# Reading a minibinder interface on a Lin0512 family protein

The target, a bacterial Lin0512 family protein: MKRFVIEMGMGIDQHGQDPTVAAARAVRNAIAHNALPGIWEVARLNHPDEMIVEVQVAVPYADQVRQDEVLAVLPFGQKSLTLETGGMVVQGRAIESLDDRNDEMLIAVAAVTVWVK

The starting design, a 75-residue minibinder: SESLEEWVERLLRELAANGAQRFLAIAVPEERAAEVRRTVRRFAREHGVRFAVEQRRSKDGVFIAARLMTEEELQ

The two are predicted to dock like this:
Amino acid sequence: MKRFVIEMGMGIDQHGQDPTVAAARAVRNAIAHNALPGIWEVARLNHPDEMIVEVQVAVPYADQVRQDEVLAVLPFGQKSLTLETGGMVVQGRAIESLDDRNDEMLIAVAAVTVWVK
Amino acid sequence: SESLEEWVERLLRELAANGAQRFLAIAVPEERAAEVRRTVRRFAREHGVRFAVEQRRSKDGVFIAARLMTEEELQ
Repeated sequence: MKRFVIEMGMGIDQHGQDPTVAAARAVRNAIAHNALPGIWEVARLNHPDEMIVEVQVAVPYADQVRQDEVLAVLPFGQKSLTLETGGMVVQGRAIESLDDRNDEMLIAVAAVTVWVK
Repeated sequence: SESLEEWVERLLRELAANGAQRFLAIAVPEERAAEVRRTVRRFAREHGVRFAVEQRRSKDGVFIAARLMTEEELQ
């Protein structure tokens, strides 16, 4: 099996403080790149059921992530998700009102590696 | 080429090497789920590690989640 592509992405959840949302957005951001043949074009040109897609995510509150919802962003292939604690929690951005100082922003990062025959 | 068992074993090595703050999930077709579960059990036995494992069916296959058991859970 040959590694084909690594895509990187970042995802933010500003309102729900939901690490699953941040992680899913990071994965979606990673697979939306079009600079080279993207993951979608590779899936069209190969046997998608035989592709392996490895997802790595670092996110705050990684133990609270609903892993199946993150993997559901990828509708094809045999998929893995490795989650670790990471990313950033940003609190009290200077532009926020004082009334909303408990509003955490969660930032996740993702890497997506695709393997083909 | 890498078999399903070889792929899963590589992922489990990463999980075991990187401590309890990592979580692994694998989505495969339903017919492959038993092979994944056998691989997890075999790896755990051969390497002397304990995993917490969950399985869930979905429309398009099976989801299998694994993490290292904590010290508290091993008590």

The site centres on the target strand from Gln78 to Thr85, which pairs with the binder's first strand. Flanking it are a target helix bearing Gln67, Asp68 and Leu71 and a target strand bearing Ile52 and Glu54.

All structures and binding effects here are computed from a model of the interface, not measured. Each mutant is made from, and compared with, the parent sequence, meaning the best design so far. Mutated residues are always the binder's, and the partners they touch are the target's.

## R10V, F23I and P29H

Helix residue Arg10 forms a salt bridge with Glu54, strand residue Phe23 rests against Ala62, Asp63 and Leu83, and loop residue Pro29 meets Gln78. Should we expect these mutations to boost binding?

No, expect a steep decline. No reliable complex emerges. Valine cannot pair with an acid, so the lost bridge is one suspect.

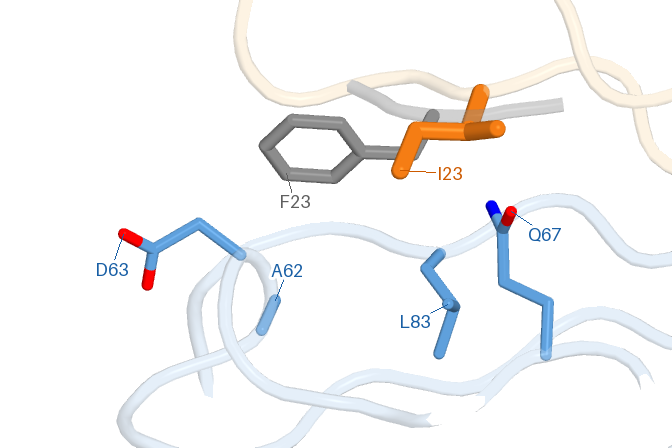
F23I overlaid on the parent's pose near Ala62, Asp63, Gln67 and Leu83, with the old side chain gray, the new one orange and target residues blue. Here and below, any dashes link polar atoms that lie close in one sampled model; the description keeps to bonds found in a majority of the models.

## A27M, P29V and R56K

Ala27 shares a backbone hydrogen bond with Lys79, Pro29 touches Gln78, and Arg56, on the second strand, pairs with Asp68. Do these mutations help, hurt or make no difference?

They are predicted to hurt badly, leaving the binder's position uncertain. Losing proline's rigidity or arginine's reach could be responsible.

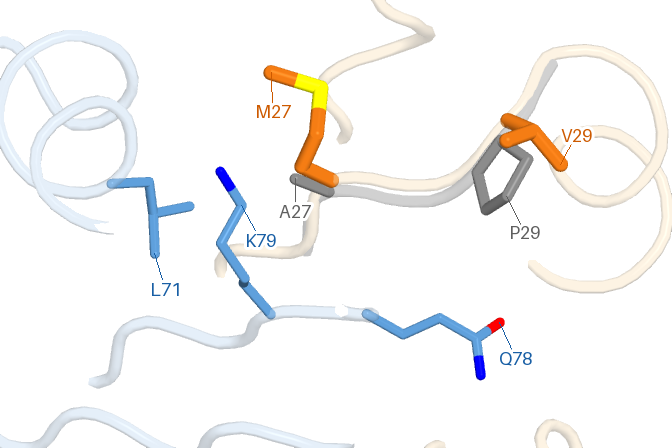
A27M and P29V overlaid on the parent's pose near Leu71, Gln78 and Lys79.

## Q21G, F23I and A27N

Loop residue Gln21 grazes Leu83, Glu84 and Thr85. Phe23 and Ala27 bond through their backbones to Leu83 and Lys79. Would these mutations make the binder better?

Probably, yes, and this mutant becomes the parent sequence. Both backbone bonds survive, and Ile23 packs against Gln67 and Leu83. The binder's Arg32 gains a hydrogen bond to Gln78 and its Asp60 a salt bridge with Lys79, while its Leu11 eases off Ser80. The new polar links may explain the gain, which also suggests that F23I alone did not sink the first mutant.

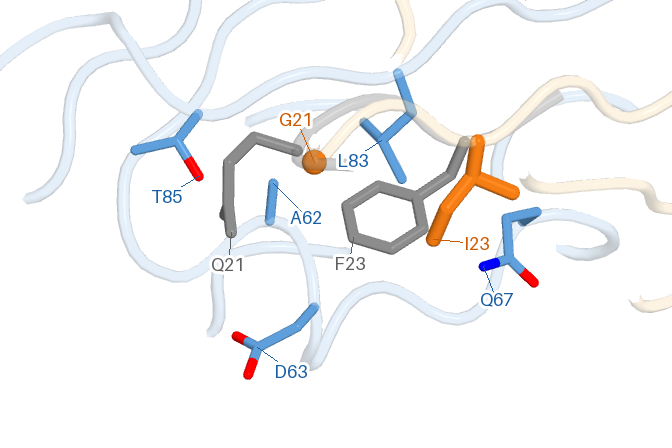
F23I and Q21G beside Ala62, Asp63, Gln67, Leu83 and Thr85.

## R10K, L11N and G21F

Arg10 pairs with Glu54, its helix neighbour Leu11 brushes Ser80, and Gly21 skims Leu83 and Glu84. Is it true that these mutations would leave binding unaffected?

No, predicted binding drops sharply, with no dependable docking. Lysine keeps the charge, but asparagine may destabilize the helix, and phenylalanine may restrict the loop.

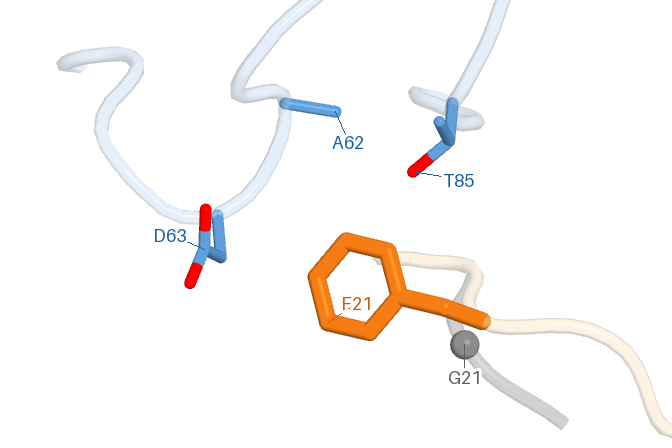
G21F near Ala62, Asp63 and Thr85.

## L24F, A25R and R56K

On the pairing strand, Leu24 lies lightly against Ser80, Leu81 and Thr82, while Ala25 touches Gln67 and bonds to Leu81's backbone. Arg56 pairs with Asp68. Is this mutant likely to gain or lose affinity?

It is likely to lose a great deal, and the model finds no convincing arrangement. Two enlarged side chains could keep the strands apart.

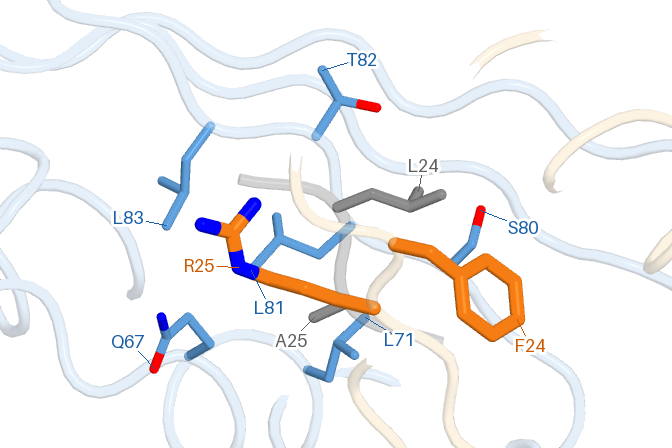
A25R and L24F near Gln67, Leu71 and Ser80 through Leu83.

## L11K, R56F and D60I

Leu11 grazes Ser80, while Arg56 and loop residue Asp60 form salt bridges with Asp68 and Lys79. In deciding what to keep, should we expect this mutant to bind worse than the parent sequence?

Yes, far worse in the prediction, with no settled binding mode. Hydrophobic side chains can make neither bridge, which plausibly contributes.

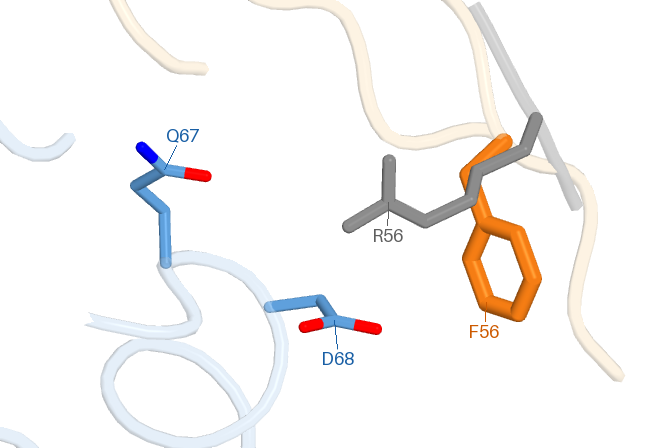
R56F overlaid on the parent's pose near Gln67 and Asp68.

## E2L, L11I and R22W

Glu2, at the binder's tip, sits near the like-charged Glu54. Leu11 brushes Ser80, and loop residue Arg22 pairs with Glu84. Should we expect these mutations to boost binding?

No, a large decline is predicted, and the complex is poorly defined. Any relief from repulsion seems outweighed, perhaps by losing the bridge to Glu84.

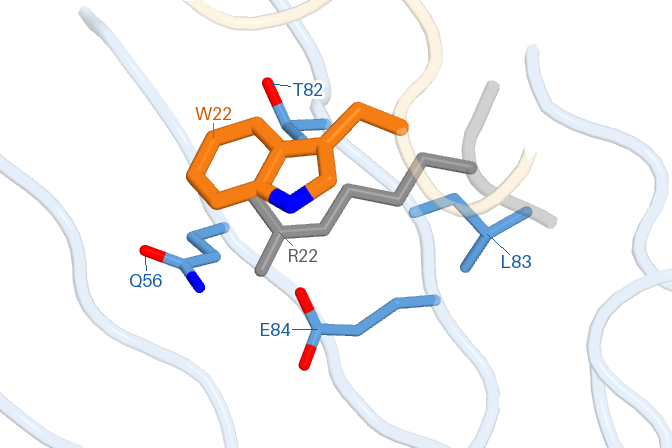
R22W overlaid on the parent's pose near Gln56, Thr82, Leu83 and Glu84.

## R22K, L24R and V28F

Arg22 pairs with Glu84, Leu24 skims Ser80 through Thr82, and strand residue Val28 just reaches Gln78. How would you rate this mutant: helpful, harmful or neutral?

Very harmful, by prediction. Arg24 hydrogen-bonds to Thr82, but Lys22 touches Thr82 and Glu84 without a salt bridge, and Phe28 finds no lasting partner. The binder's Arg32 and Phe63 let go of Gln78 and Leu71. One new bond apparently cannot offset these losses.

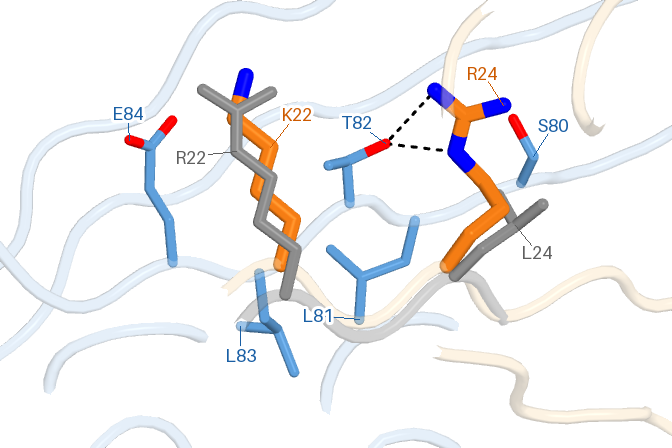
R22K and L24R beside Ser80 through Glu84.

## W7Y, R22Y and R32S

Trp7, on the first helix, covers Ile52 and Gln78 through Ser80 and hydrogen-bonds to Glu54. Arg22 pairs with Glu84, and Arg32, on the second helix, bonds to Gln78. Would these mutations improve the binder?

Probably not; it looks much worse, with no trustworthy placement. Tyrosine's smaller ring may cover the patch poorly, though losing either arginine could matter as much.

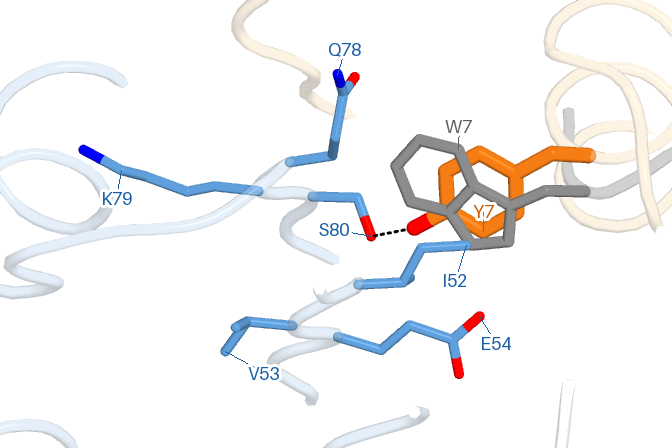
W7Y near Ile52, Val53, Glu54, Gln78, Lys79 and Ser80.

## I26H, V28I and R56Y

Strand residues Ile26 and Val28 make only glancing contact with the Gln78 to Ser80 stretch, while Arg56 pairs with Asp68. Would these mutations leave binding untouched?

No, modelled binding falls steeply, and the docking becomes unreliable. Tyrosine forfeits the charge, and histidine may disturb the binder's own packing.

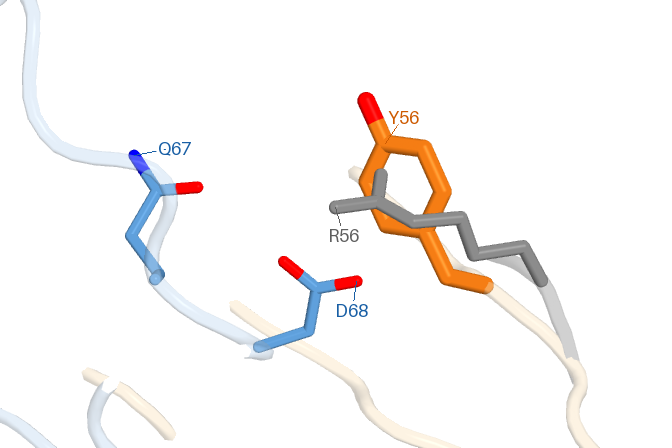
R56Y overlaid on the parent's pose near Gln67 and Asp68.

## L11Q, A25V and R56K

Leu11 brushes Ser80, Ala25 sits against Gln67 and Leu81, and Arg56 pairs with Asp68. Will affinity likely rise or fall?

It is likely to fall a long way, with no credible complex. Valine may crowd the strand junction, but every mutant replacing Leu11 or carrying R56K has also lost its predicted placement, so the cause remains open.

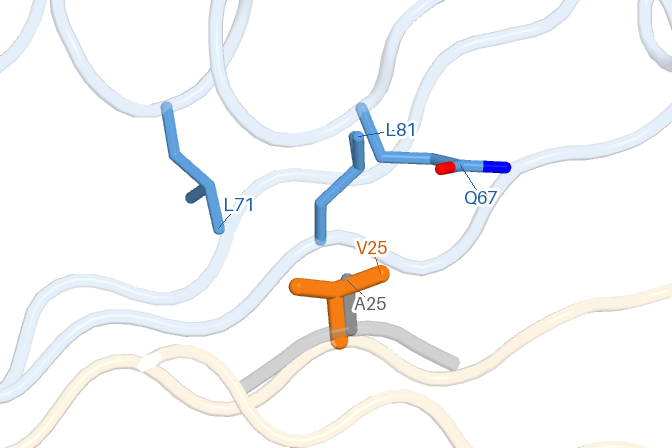
A25V overlaid on the parent's pose near Gln67, Leu71 and Leu81.

## N18H, E35R and F63I

Asn18 and Glu35, on the first and second helices, have no persistent target contacts. Phe63, on the third strand, lies against Gln67, Asp68 and Leu71. Should this mutant bind worse than the parent sequence?

No, it is predicted to bind better and becomes the new parent. His18 hydrogen-bonds to Glu84, Ile63 keeps Asp68 and Leu71, and Arg35 stays clear of the target. The binder's Arg56 now bonds to Gln67, its Arg22 leans on Thr82, and its Glu2 no longer sits near Glu54. The added bonds and reduced repulsion may all help, but no single mutation can be credited.

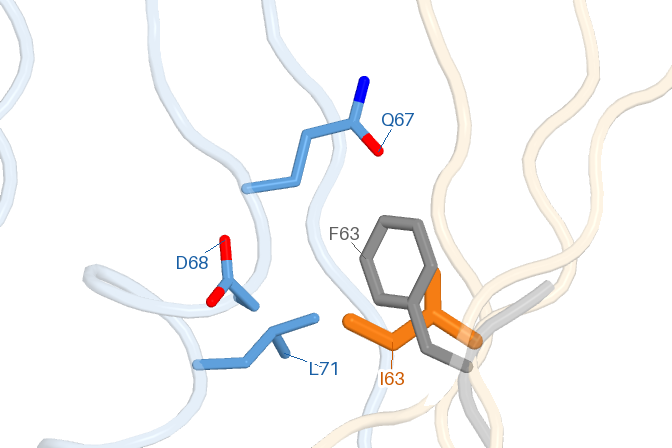
F63I beside Gln67, Asp68 and Leu71.

## L24N, A25S and R56L

Leu24 skims Ser80 through Thr82, Ala25 meets Gln67 and Leu81, and Arg56 bonds to Gln67. Should we expect stronger binding from these mutations?

No, expect a decline. Ser25 preserves alanine's contacts and Asn24 bonds to Thr82, but Leu56 only grazes Gln67. Leucine's side chain cannot hydrogen-bond, a plausible cost.

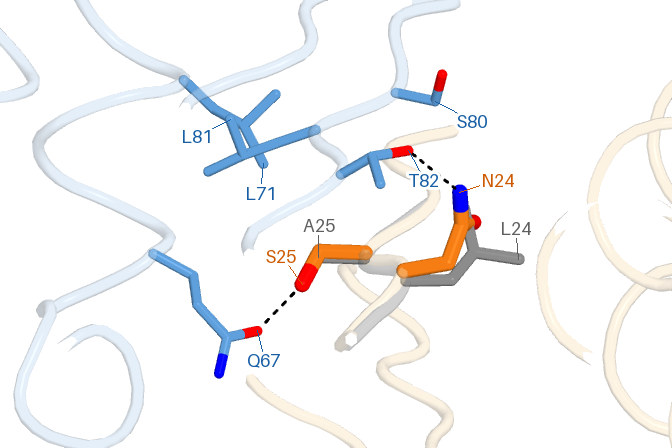
A25S and L24N beside Gln67, Leu71, Ser80, Leu81 and Thr82.

## L4F, R22K and N27R

Helix residue Leu4 brushes Gln78, Arg22 touches Thr82 and pairs with Glu84, and Asn27 rests against Leu71 and Lys79. Do these mutations help, hurt or neither?

They are predicted to hurt. Phe4 adds no contact and Lys22 keeps the bridge, but Arg27 puts positive charge beside Lys79. The binder's Asp60 loses its bridge to that lysine, and its His18 releases Glu84. Repulsion is a likely contributor.

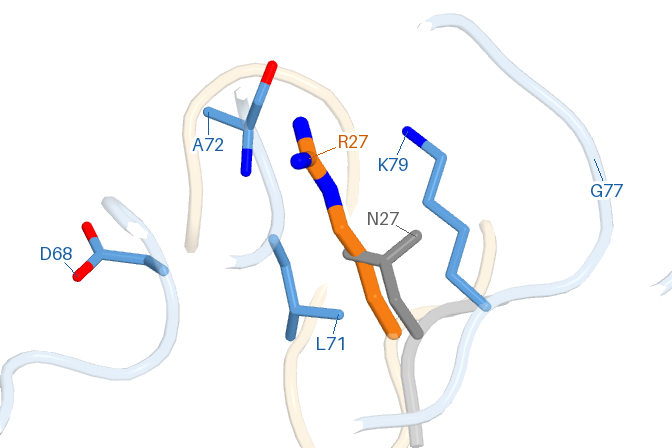
N27R beside Asp68, Leu71, Ala72, Gly77 and Lys79.

## I23V, I63N and A65D

Ile23 bonds to Leu83's backbone. On the third strand, Ile63 packs against Asp68 and Leu71, and Ala65 grazes Gln67. Would this mutant be a better binder?

Probably not; it looks worse. Val23 and Asp65 keep their predecessors' contacts, but Asn63 touches only Asp68. Leu71 seems to prefer a hydrophobic partner.

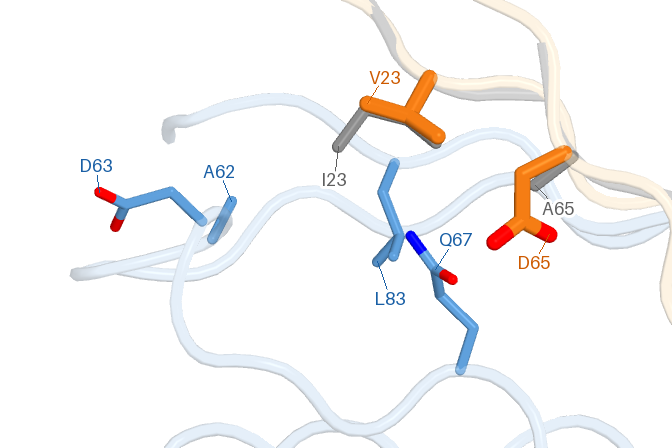
I23V and A65D near Ala62, Asp63, Gln67 and Leu83.

## L4A, R10I and R32Q

Leu4 brushes Gln78, Arg10 pairs with Glu54, and Arg32 lies against Gln78 and bonds to it. Is it true that binding would be unaffected by these mutations?

No, computed binding drops heavily. Ala4 still grazes Gln78, but Ile10 and Gln32 make no lasting contact, and the binder's His18 loses its bond to Glu84. Both arginines probably supply reach and polar bonds that their replacements cannot match.

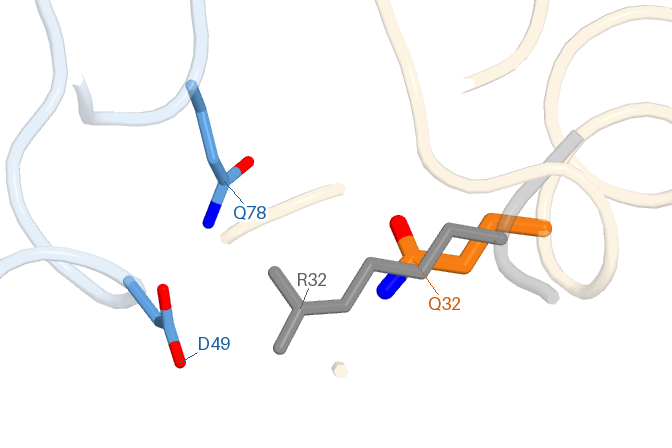
R32Q near Asp49 and Gln78.

## What this target asks of a binder

The best design carries Q21G, F23I and A27N together with N18H, E35R and F63I. Its modelled interface is well defined, and it is predicted to be far better than the start.

Its sequence: SESLEEWVERLLRELAAHGAGRILAINVPEERAARVRRTVRRFAREHGVRFAVEQRRSKDGVIIAARLMTEEELQ

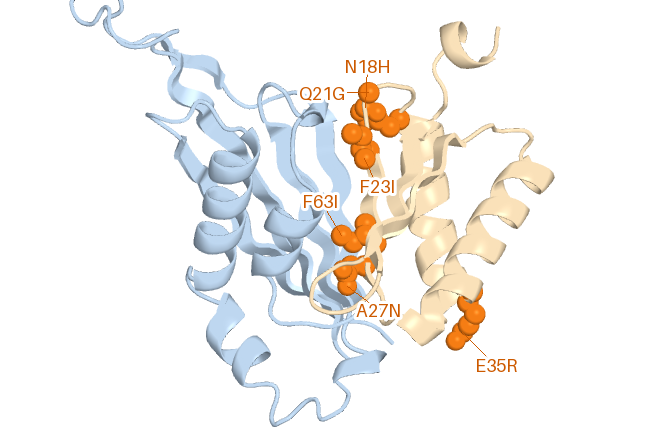
The whole final complex, with the target pale blue, the binder pale orange and side chains that differ from the start as orange spheres.

The predictions favor a binder strand whose positions 23, 25 and 27 bond to the backbones of the target's Leu83, Leu81 and Lys79. Isoleucine, small alanine and neutral asparagine suit these positions, respectively. Binder Trp7 supplies a broad ring over the target's Ile52 and Gln78 through Ser80, and hydrophobic Ile63 covers Leu71.

Around these, the favored design matches charges: binder Arg10 with Glu54, Arg22 with Glu84, and Asp60 with Lys79. Its His18, Arg32 and Arg56 add hydrogen bonds to Glu84, Gln78 and Gln67.

The predictions discourage replacing those arginines, adding bulk at binder position 25, placing positive charge beside the target's Lys79, or making binder position 63 polar. Mutants altering Leu11, Leu24 or Val28 also fare poorly despite those residues' light contacts, possibly because they support the binder's fold. Since mutations always come in groups, each preference is an inference.